# Refining a minibinder against a bacterial CoA-transferase

Target CoA-transferase: MVAERKERIVSIEEAVSVIKDGDVVGLSGSVLFNQPAALARAVIQKGVKDLTLVMLTGGLVSDMLIGAGCVRKVVSTYMGIQDYAPICPNFQRAYMEGKIAYWECDFQHFHCTIKGAQWGMPYLLTKAGIGTDICRINPDLEEVEVDGTKWIKVPPTPIDVSLIYASKVDPYGNCIYEGSVFAEFILANATKRAIIVQAEEIVPNEYMRRDPRVVILGGPTRADYVVDVPYGAHPDEGPKYYAHDSEHVKEYVKAAKSPETFKEYLDKYVYGCKTQAEYLEAIGGITRLLTLRQSMI

Starting three-helix minibinder: MLEPFSPFQKRFYRFFKRAKEVRDGGLSREEKMEYVRENRPEYREFFENFHGEPLDDRMFYRELRYFIRRYILR

Folding the sequences together gives this model.
Amino acid sequence: MVAERKERIVSIEEAVSVIKDGDVVGLSGSVLFNQPAALARAVIQKGVKDLTLVMLTGGLVSDMLIGAGCVRKVVSTYMGIQDYAPICPNFQRAYMEGKIAYWECDFQHFHCTIKGAQWGMPYLLTKAGIGTDICRINPDLEEVEVDGTKWIKVPPTPIDVSLIYASKVDPYGNCIYEGSVFAEFILANATKRAIIVQAEEIVPNEYMRRDPRVVILGGPTRADYVVDVPYGAHPDEGPKYYAHDSEHVKEYVKAAKSPETFKEYLDKYVYGCKTQAEYLEAIGGITRLLTLRQSMI
Amino acid sequence: MLEPFSPFQKRFYRFFKRAKEVRDGGLSREEKMEYVRENRPEYREFFENFHGEPLDDRMFYRELRYFIRRYILR
């Protein structure tokens, strides 16, 4: 029996409707690139609570989810916005107040915890972190000795839902990335329930057949939901589409210094914007968007 | 709030901060490229750890070109 091909393009509201309180959610991208900001704003609008966020490196988008009260736990190697904020401000406040847990790790521990989940392993072993205090910082990481060699034992982290950025996506969920990739592949491969892809643009399937850059998430055409969200990584960079919005990132960091000012940020840019078009007007409209395209490298 | 909590958060932050110091430190284009050439083993280690797999030379130099454009020559 031949499985029927199914178009996967849905509204952003329909896509995020599958996310439940307490889910383990993968977020693709890095600090200022390829993060699914529009999906994150929709998650905030839905009011989902008690999420565990899993990302290789966190940034503004993960910090926004924390500041909106959606998050219980973070699994990550870094939670910062580079020179704009060495530590994500909402993350730092929530962590210092005891409102969220932080499963801190090195790159190798992150890869082990995700691949271990993908492969159904009870743990994986790595030498990364031997001779450091990482096991004190993260007590789920345990030093063990195997055949005279010291290792760090890393437990798996299963992912329920992943929010994935892509540059071009066809109606069947095949993706192209302009520029580098940032954990999209490994997160998708460890996702059990749903892969939601946020696209800069939708292209015909025929376009994908001509382009050797096609990237498969979790196997051929595995994306479960595709949403068409131009400028959807904003304020992060969409490689080859627009630069990150340095002025908005500065505004974000300033707003995140207190819960009161951050509520004003959310009211303006999340709760006050019912569509991506309204969001784009709120950040400065066509003039700002043209500036960001001209600043692109 | 000044710096990341732990040595492991600092790894990512300091790697990119160092690149920005090279970019902004008054070096000529040639001097910046010499820095990159001298530090290729460090870049390869970082990229391979970040991606969780070995990179062949083609993939490594692809990543390095993106990094140079974004963090060294910009």
């Amino acid at each position: 029996m031949v499985a029927e091909r199914k178009e996967r393009i849905v509204s952003i509201e329909e896509a995020v409707s599958v996310i439940k309180d307490g889910d383990v959610v993968g977020l693709s991208g890095s600090v200022l690139f390829n993060q699914p900001a529009a999906l994150a704003r929709a998650v905030i609008q839905k009011g989902v609570k008690d999420l565990t966020l899993v990302m290789l490196t966190g940034g503004l988008v993960s910090d926004m989810l924390i500041g909106a009260g959606c998050v219980r736990k973070v699994v990550s190697t870094y939670m910062g916005i580079q020179d704009y904020a060495p530590i994500c401000p909402n993350f730092q406040r929530a962590y210092m107040e005891g409102k969220i847990a932080y499963w801190e790790c090195d790159f190798q521990h992150f890869h082990c915890t995700i691949k271990g989940a993908q492969w159904g392993m009870p743990y994986l072993l790595t030498k990364a972190g031997i001779g450091t205090d990482i096991c004190r910082i993260n007590p789920d990481l345990e030093e063990v000795e195997v055949d005279g060699t010291k290792w760090i034992k890393v437990p798996p982290t299963p992912i329920d839902v992943s929010l994935i950025y892509a540059s071009k996506v066809d109606p069947y969920g095949n993706c192209i990335y302009e520029g580098s990739v940032f954990a999209e592949f490994i997160l998708a491969n460890a996702t059990k329930r749903a892969i939601i892809v946020q696209a800069e643009e939708i292209v015909p399937n025929e376009y994908m057949r001509r382009d050797p850059r096609v990237v498969i998430l979790g196997g051929p055409t595995r994306a479960d939901y595709v949403v068409d969200v131009p400028y959807g990584a904003h304020p992060d960079e969409g490689p080859k589409y627009y630069a990150h919005d340095s002025e908005h990132v500065k505004e974000y960091v300033k707003a995140a210094k207190s819960p009161e000012t951050f509520k004003e940020y959310l009211d303006k840019y999340v709760y006050g914007c019912k569509t991506q078009a309204e969001y784009l007007e709120a950040i400065g409209g066509i003039t700002r968007l043209l500036t960001l395209r001209q600043s692109m490298i | 709030m000044l710096e990341p909590f732990s040595p492991f958060q600092k790894r990512f932050y300091r790697f990119f901060k160092r690149a920005k110091e090279v970019r902004d430190g008054g070096l000529s284009r040639e001097e910046k490229m010499e820095y990159v050439r001298e530090n290729r083993p460090e870049y390869r280690e970082f990229f391979e750890n970040f991606h969780g797999e070995p990179l062949d030379d083609r993939m490594f130099y692809r990543e390095l070109r993106y990094f140079i454009r974004r963090y060294i020559l910009r």

The target site mixes hydrophobic residues, including Tyr78, Ile87, Phe107 and Phe182, with acidic ones such as Asp83, Glu104, Asp106 and Glu237. All structures and outcomes here are computed, not measured. Each round mutates the template, the best binder so far.

## Round 1

What does Ser6→Tyr do in the binder's opening loop?

Prediction: Computed binding is essentially unchanged. Serine hydrogen-bonds to target Glu104, whereas tyrosine bonds to target Tyr95 and rests against Tyr102, Glu104 and Ile137. The trade appears even, and the template stays.

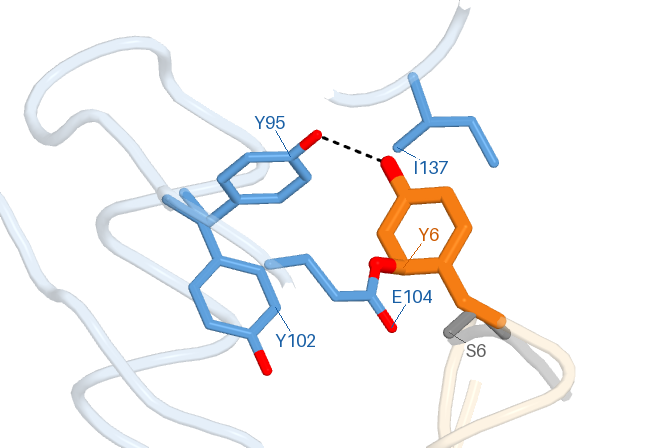
Ser6→Tyr, with the old side chain gray, the new one orange, and target Tyr95, Tyr102, Glu104 and Ile137 blue. Dashes in these pictures mark polar contacts in a single prediction; only those that persist from model to model count as bonds in the text.

## Round 2

How does Tyr13→Phe/Arg70→Val fare, in helices 1 and 3?

Prediction: The modelled interaction gets weaker. Phenylalanine still touches target Pro86. Valine keeps target Phe33 but loses Ile297 and the salt bridge to Glu237, plausibly the costlier change.

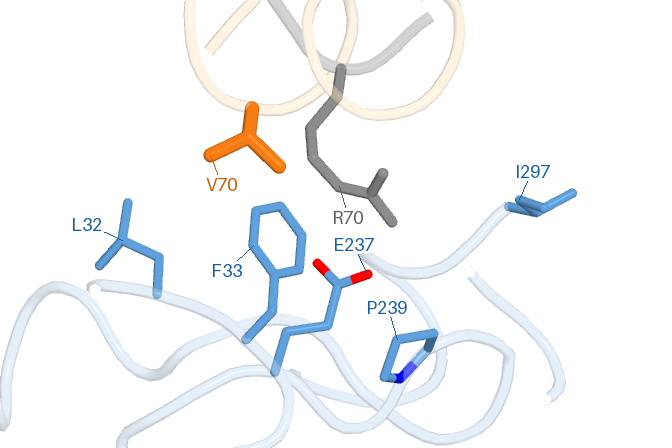
Arg70→Val beside target Phe33, Glu237 and Ile297.

## Round 3

What follows from Phe12→Gln/Phe46→Val, in helices 1 and 2?

Prediction: The pair scores below the template. Both original rings meet target Phe107, and binder Phe12 also reaches target Val31, Thr57 and Tyr78. The variant cannot be placed reliably, so lost aromatic packing is only a likely explanation.

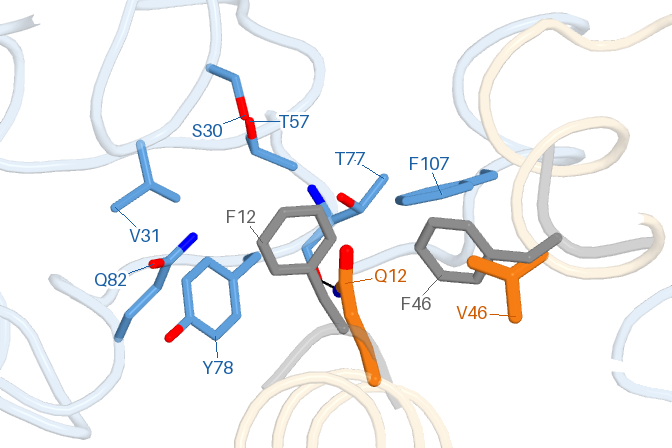
Phe12→Gln/Phe46→Val among target Val31, Thr57, Tyr78 and Phe107.

## Round 4

Does Pro4→His matter in the opening loop?

Prediction: It scores level with the template and is not kept. Histidine exchanges proline's contacts with target Pro86 and Ile87 for Met96, suggesting an adaptable loop.

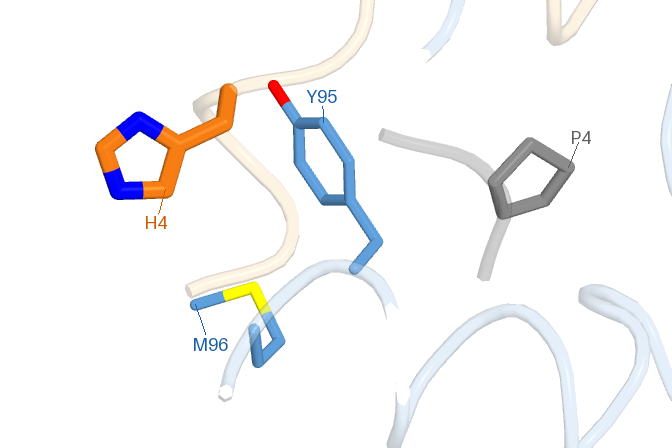
Pro4→His near target Tyr95 and Met96, with the old binder overlaid on the new pose.

## Round 5

What about Gln9→Met/Gly52→Met, in helix 1 and the loop after helix 2?

Prediction: The modelled interface deteriorates. Gln9 hydrogen-bonds to the backbone of target Met79, and Gly52's backbone to target His111 and Lys115. Packing replaces these bonds: Met9 lies against target Tyr78, Met79 and Ile87, and Met52 against target Phe107, Gln108 and His111. The binder also shifts, breaking its Lys20 salt bridge to target Asp83. Either mutation could be responsible.

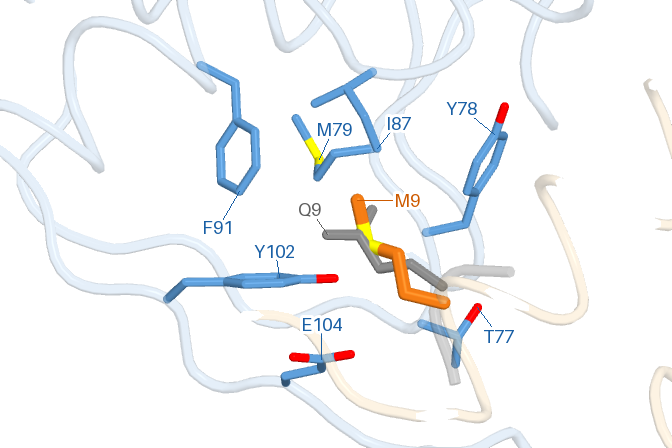
Gln9→Met beside target Tyr78, Met79 and Ile87.

## Round 6

How does Pro4→Ile/Arg11→Lys compare?

Prediction: Computed binding holds steady, and the template stays. Isoleucine gives up proline's contacts without finding a lasting partner. In helix 1, lysine preserves the salt bridge to target Asp106, so either positive side chain seems adequate.

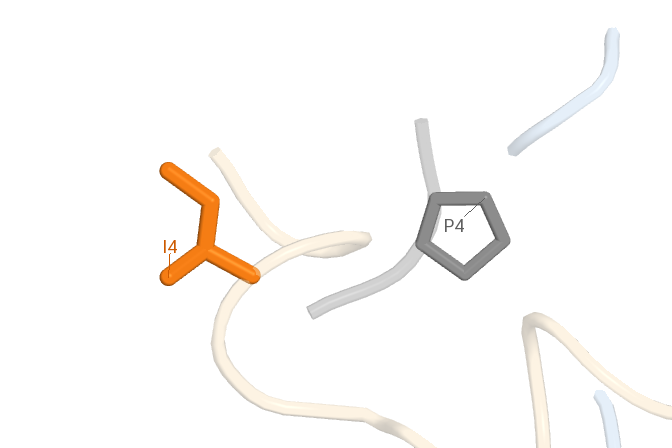
Pro4→Ile, with the old binder overlaid on the new pose and no target residue near enough to draw.

## Round 7

What comes of Asn49→Gln/Tyr66→Phe, in helices 2 and 3?

Prediction: Computed binding goes down. The longer glutamine still touches target Phe107 but loses the hydrogen bond to Gln108, which may explain the drop. Phenylalanine settles against target Gly179, which tyrosine only grazes.

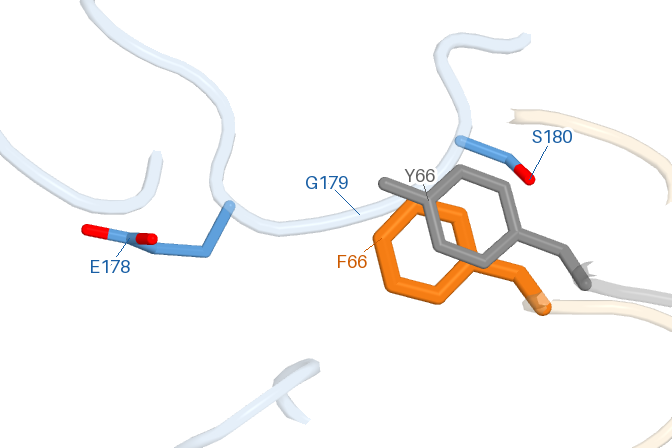
Tyr66→Phe beside target Glu178, Gly179 and Ser180.

## Round 8

Where does Phe16→Lys/Phe46→Leu lead, in helices 1 and 2?

Prediction: It is expected to impair binding. Phe16 only brushes target Gln82, while Phe46 leans on target Phe107. Removing the rings might disturb the interface or the binder's fold, but without a dependable pose the cause stays open.

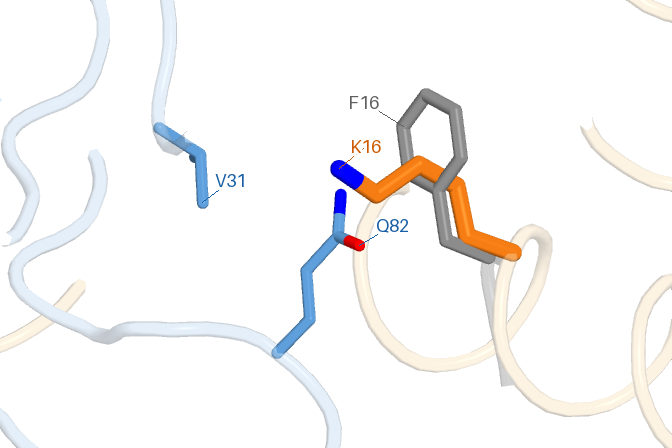
Phe16→Lys near target Val31 and Gln82, with the variant overlaid on the earlier pose.

## Round 9

What happens with Tyr13→Asn/Asn49→Pro/Arg62→Pro/Arg70→Glu, spanning all three helices?

Prediction: The variant scores far below the template, and its placement is uncertain. The original residues engage target Pro86, Gln108, Gly179 and Glu237, respectively. Prolines may disrupt the helices, and glutamate could repel target Glu237.

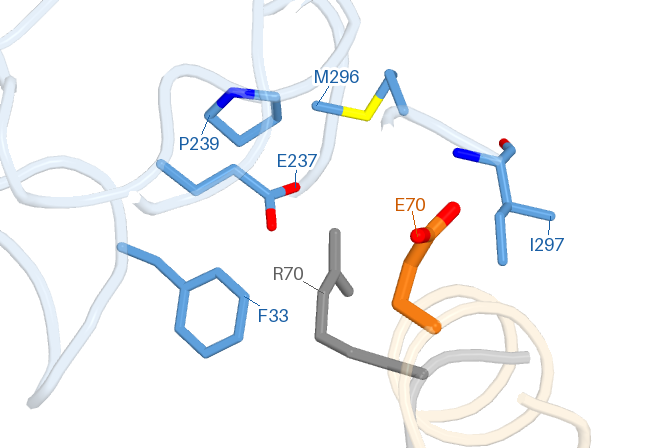
Arg70→Glu near target Phe33, Glu237 and Ile297.

## Round 10

What does Gln9→Phe do in helix 1?

Prediction: The modelled interaction gets stronger, making this the new template. Phenylalanine gives up the hydrogen bond to target Met79 but nestles among Tyr78, Met79, Ile87, Tyr102 and Glu104. A ring seems to suit this partly aromatic pocket. The earlier methionine reaches less of it, though its companion mutation clouds the comparison.

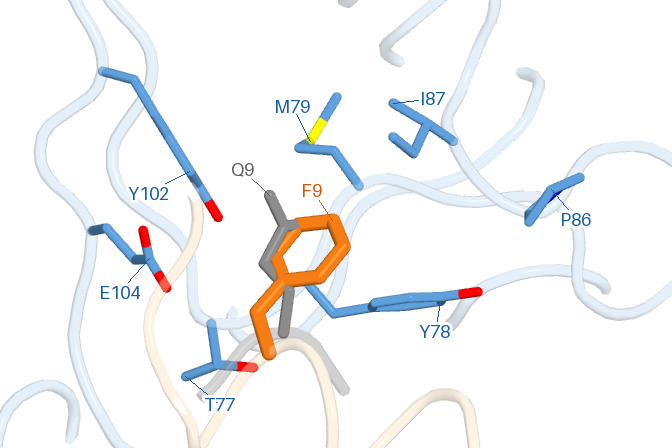
Gln9→Phe among target Tyr78, Met79, Ile87, Tyr102 and Glu104.

## Round 11

How does Tyr13→Met/Phe50→Met fare, in helices 1 and 2?

Prediction: Computed binding goes up, and both mutations are kept. Met13 adds target Ile87 to the existing Pro86 contact. Met50 retains target Phe107, Phe182 and the backbone bond to His111, but not Leu56. Binder Phe12 and Phe16 also gain contacts, so flexible side chains may allow a closer fit, though neither mutation is tested alone.

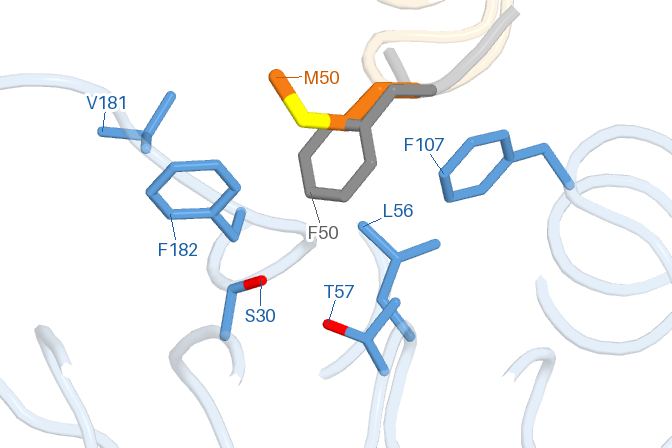
Phe50→Met beside target Leu56, Phe107 and Phe182.

## Round 12

What follows from Pro4→His/Pro7→Ser/Lys20→Tyr/Gly25→Ser, along the opening loop and helix 1?

Prediction: The modelled interface improves, and all four join the template. Ser7 hydrogen-bonds through backbone and side chain to target Asp133, which proline, lacking those donors, hardly reaches. Tyr20 keeps contact with target Asp83 and adds Gln82. Position 4 touches target Met96 before and after, while position 25 has no stable partner. The new bonds are a plausible but unisolated cause.

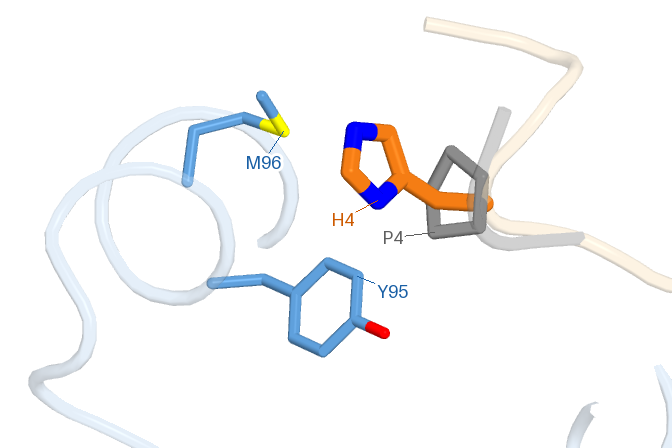
Pro4→His beside target Tyr95 and Met96.

## Round 13

What about Phe8→Arg/Arg23→Lys, both in helix 1?

Prediction: Computed binding falls sharply. Arg8 forms salt bridges with target Glu104 and Asp106 but abandons the ring's packing against Gly129, Thr132 and Ile134. Binder Arg11 loses its bridge to target Asp106, and Lys23 drops arginine's bridge to target Asp83. The new charge pairs apparently cannot repay these losses.

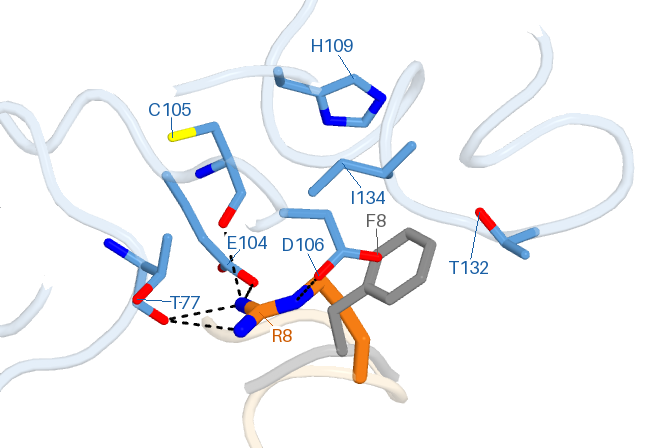
Phe8→Arg among target Glu104, Asp106, Thr132 and Ile134.

## Round 14

How does Tyr20→His/Arg70→His compare?

Prediction: The modelled interaction weakens. His20 keeps target Gln82 and Asp83. His70 still meets target Phe33 but offers Glu237 a hydrogen bond instead of a salt bridge. Binder Arg11 also loses its bridge to target Asp106, so reduced charge pairing may be responsible.

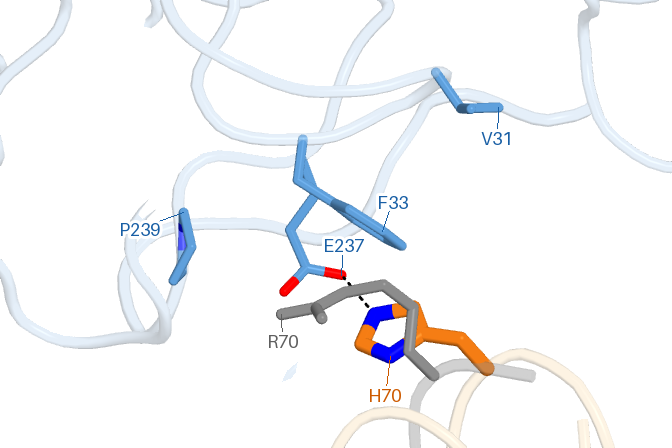
Arg70→His beside target Val31, Phe33, Glu237 and Pro239.

## The final design and what the target favors

The best design comes from round 12 and scores far above the start, with a confidently predicted interface. It carries Pro4→His/Pro7→Ser/Gln9→Phe/Tyr13→Met/Lys20→Tyr/Gly25→Ser/Phe50→Met.

Final sequence: MLEHFSSFFKRFMRFFKRAYEVRDSGLSREEKMEYVRENRPEYREFFENMHGEPLDDRMFYRELRYFIRRYILR

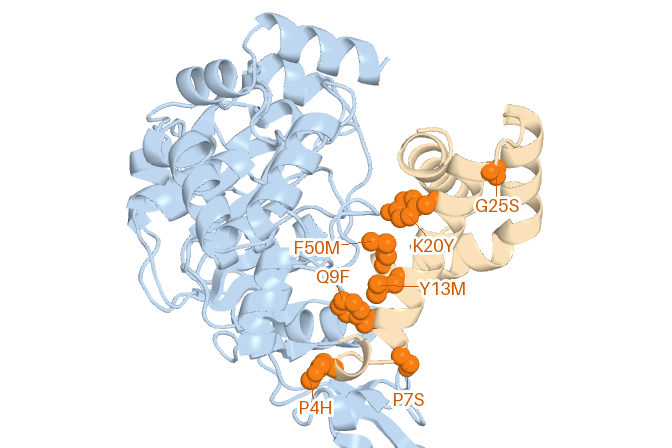
The final complex, with the target pale blue, the binder pale orange and mutated side chains as orange spheres.

The predictions favor an aromatic face on binder helix 1: Phe8 against target Thr132 and Ile134, and Phe9 and Phe12 around target Tyr78. Only Phe9 shows its benefit in isolation. Binder Met13 extends this hydrophobic surface to target Ile87, while binder Phe46 and Met50 cover target Phe107.

Around that core, they favor partners for the target's acids: a hydrogen-bond donor at binder position 7 for Asp133, a positive charge at 11 for Asp106, and arginines at 23 and 70 for Asp83 and Glu237. Binder positions 4 and 6 appear tolerant. Judging from combined mutations, the predictions disfavor removing the rings at 8, 12 or 46, replacing Arg70, or introducing prolines into helices.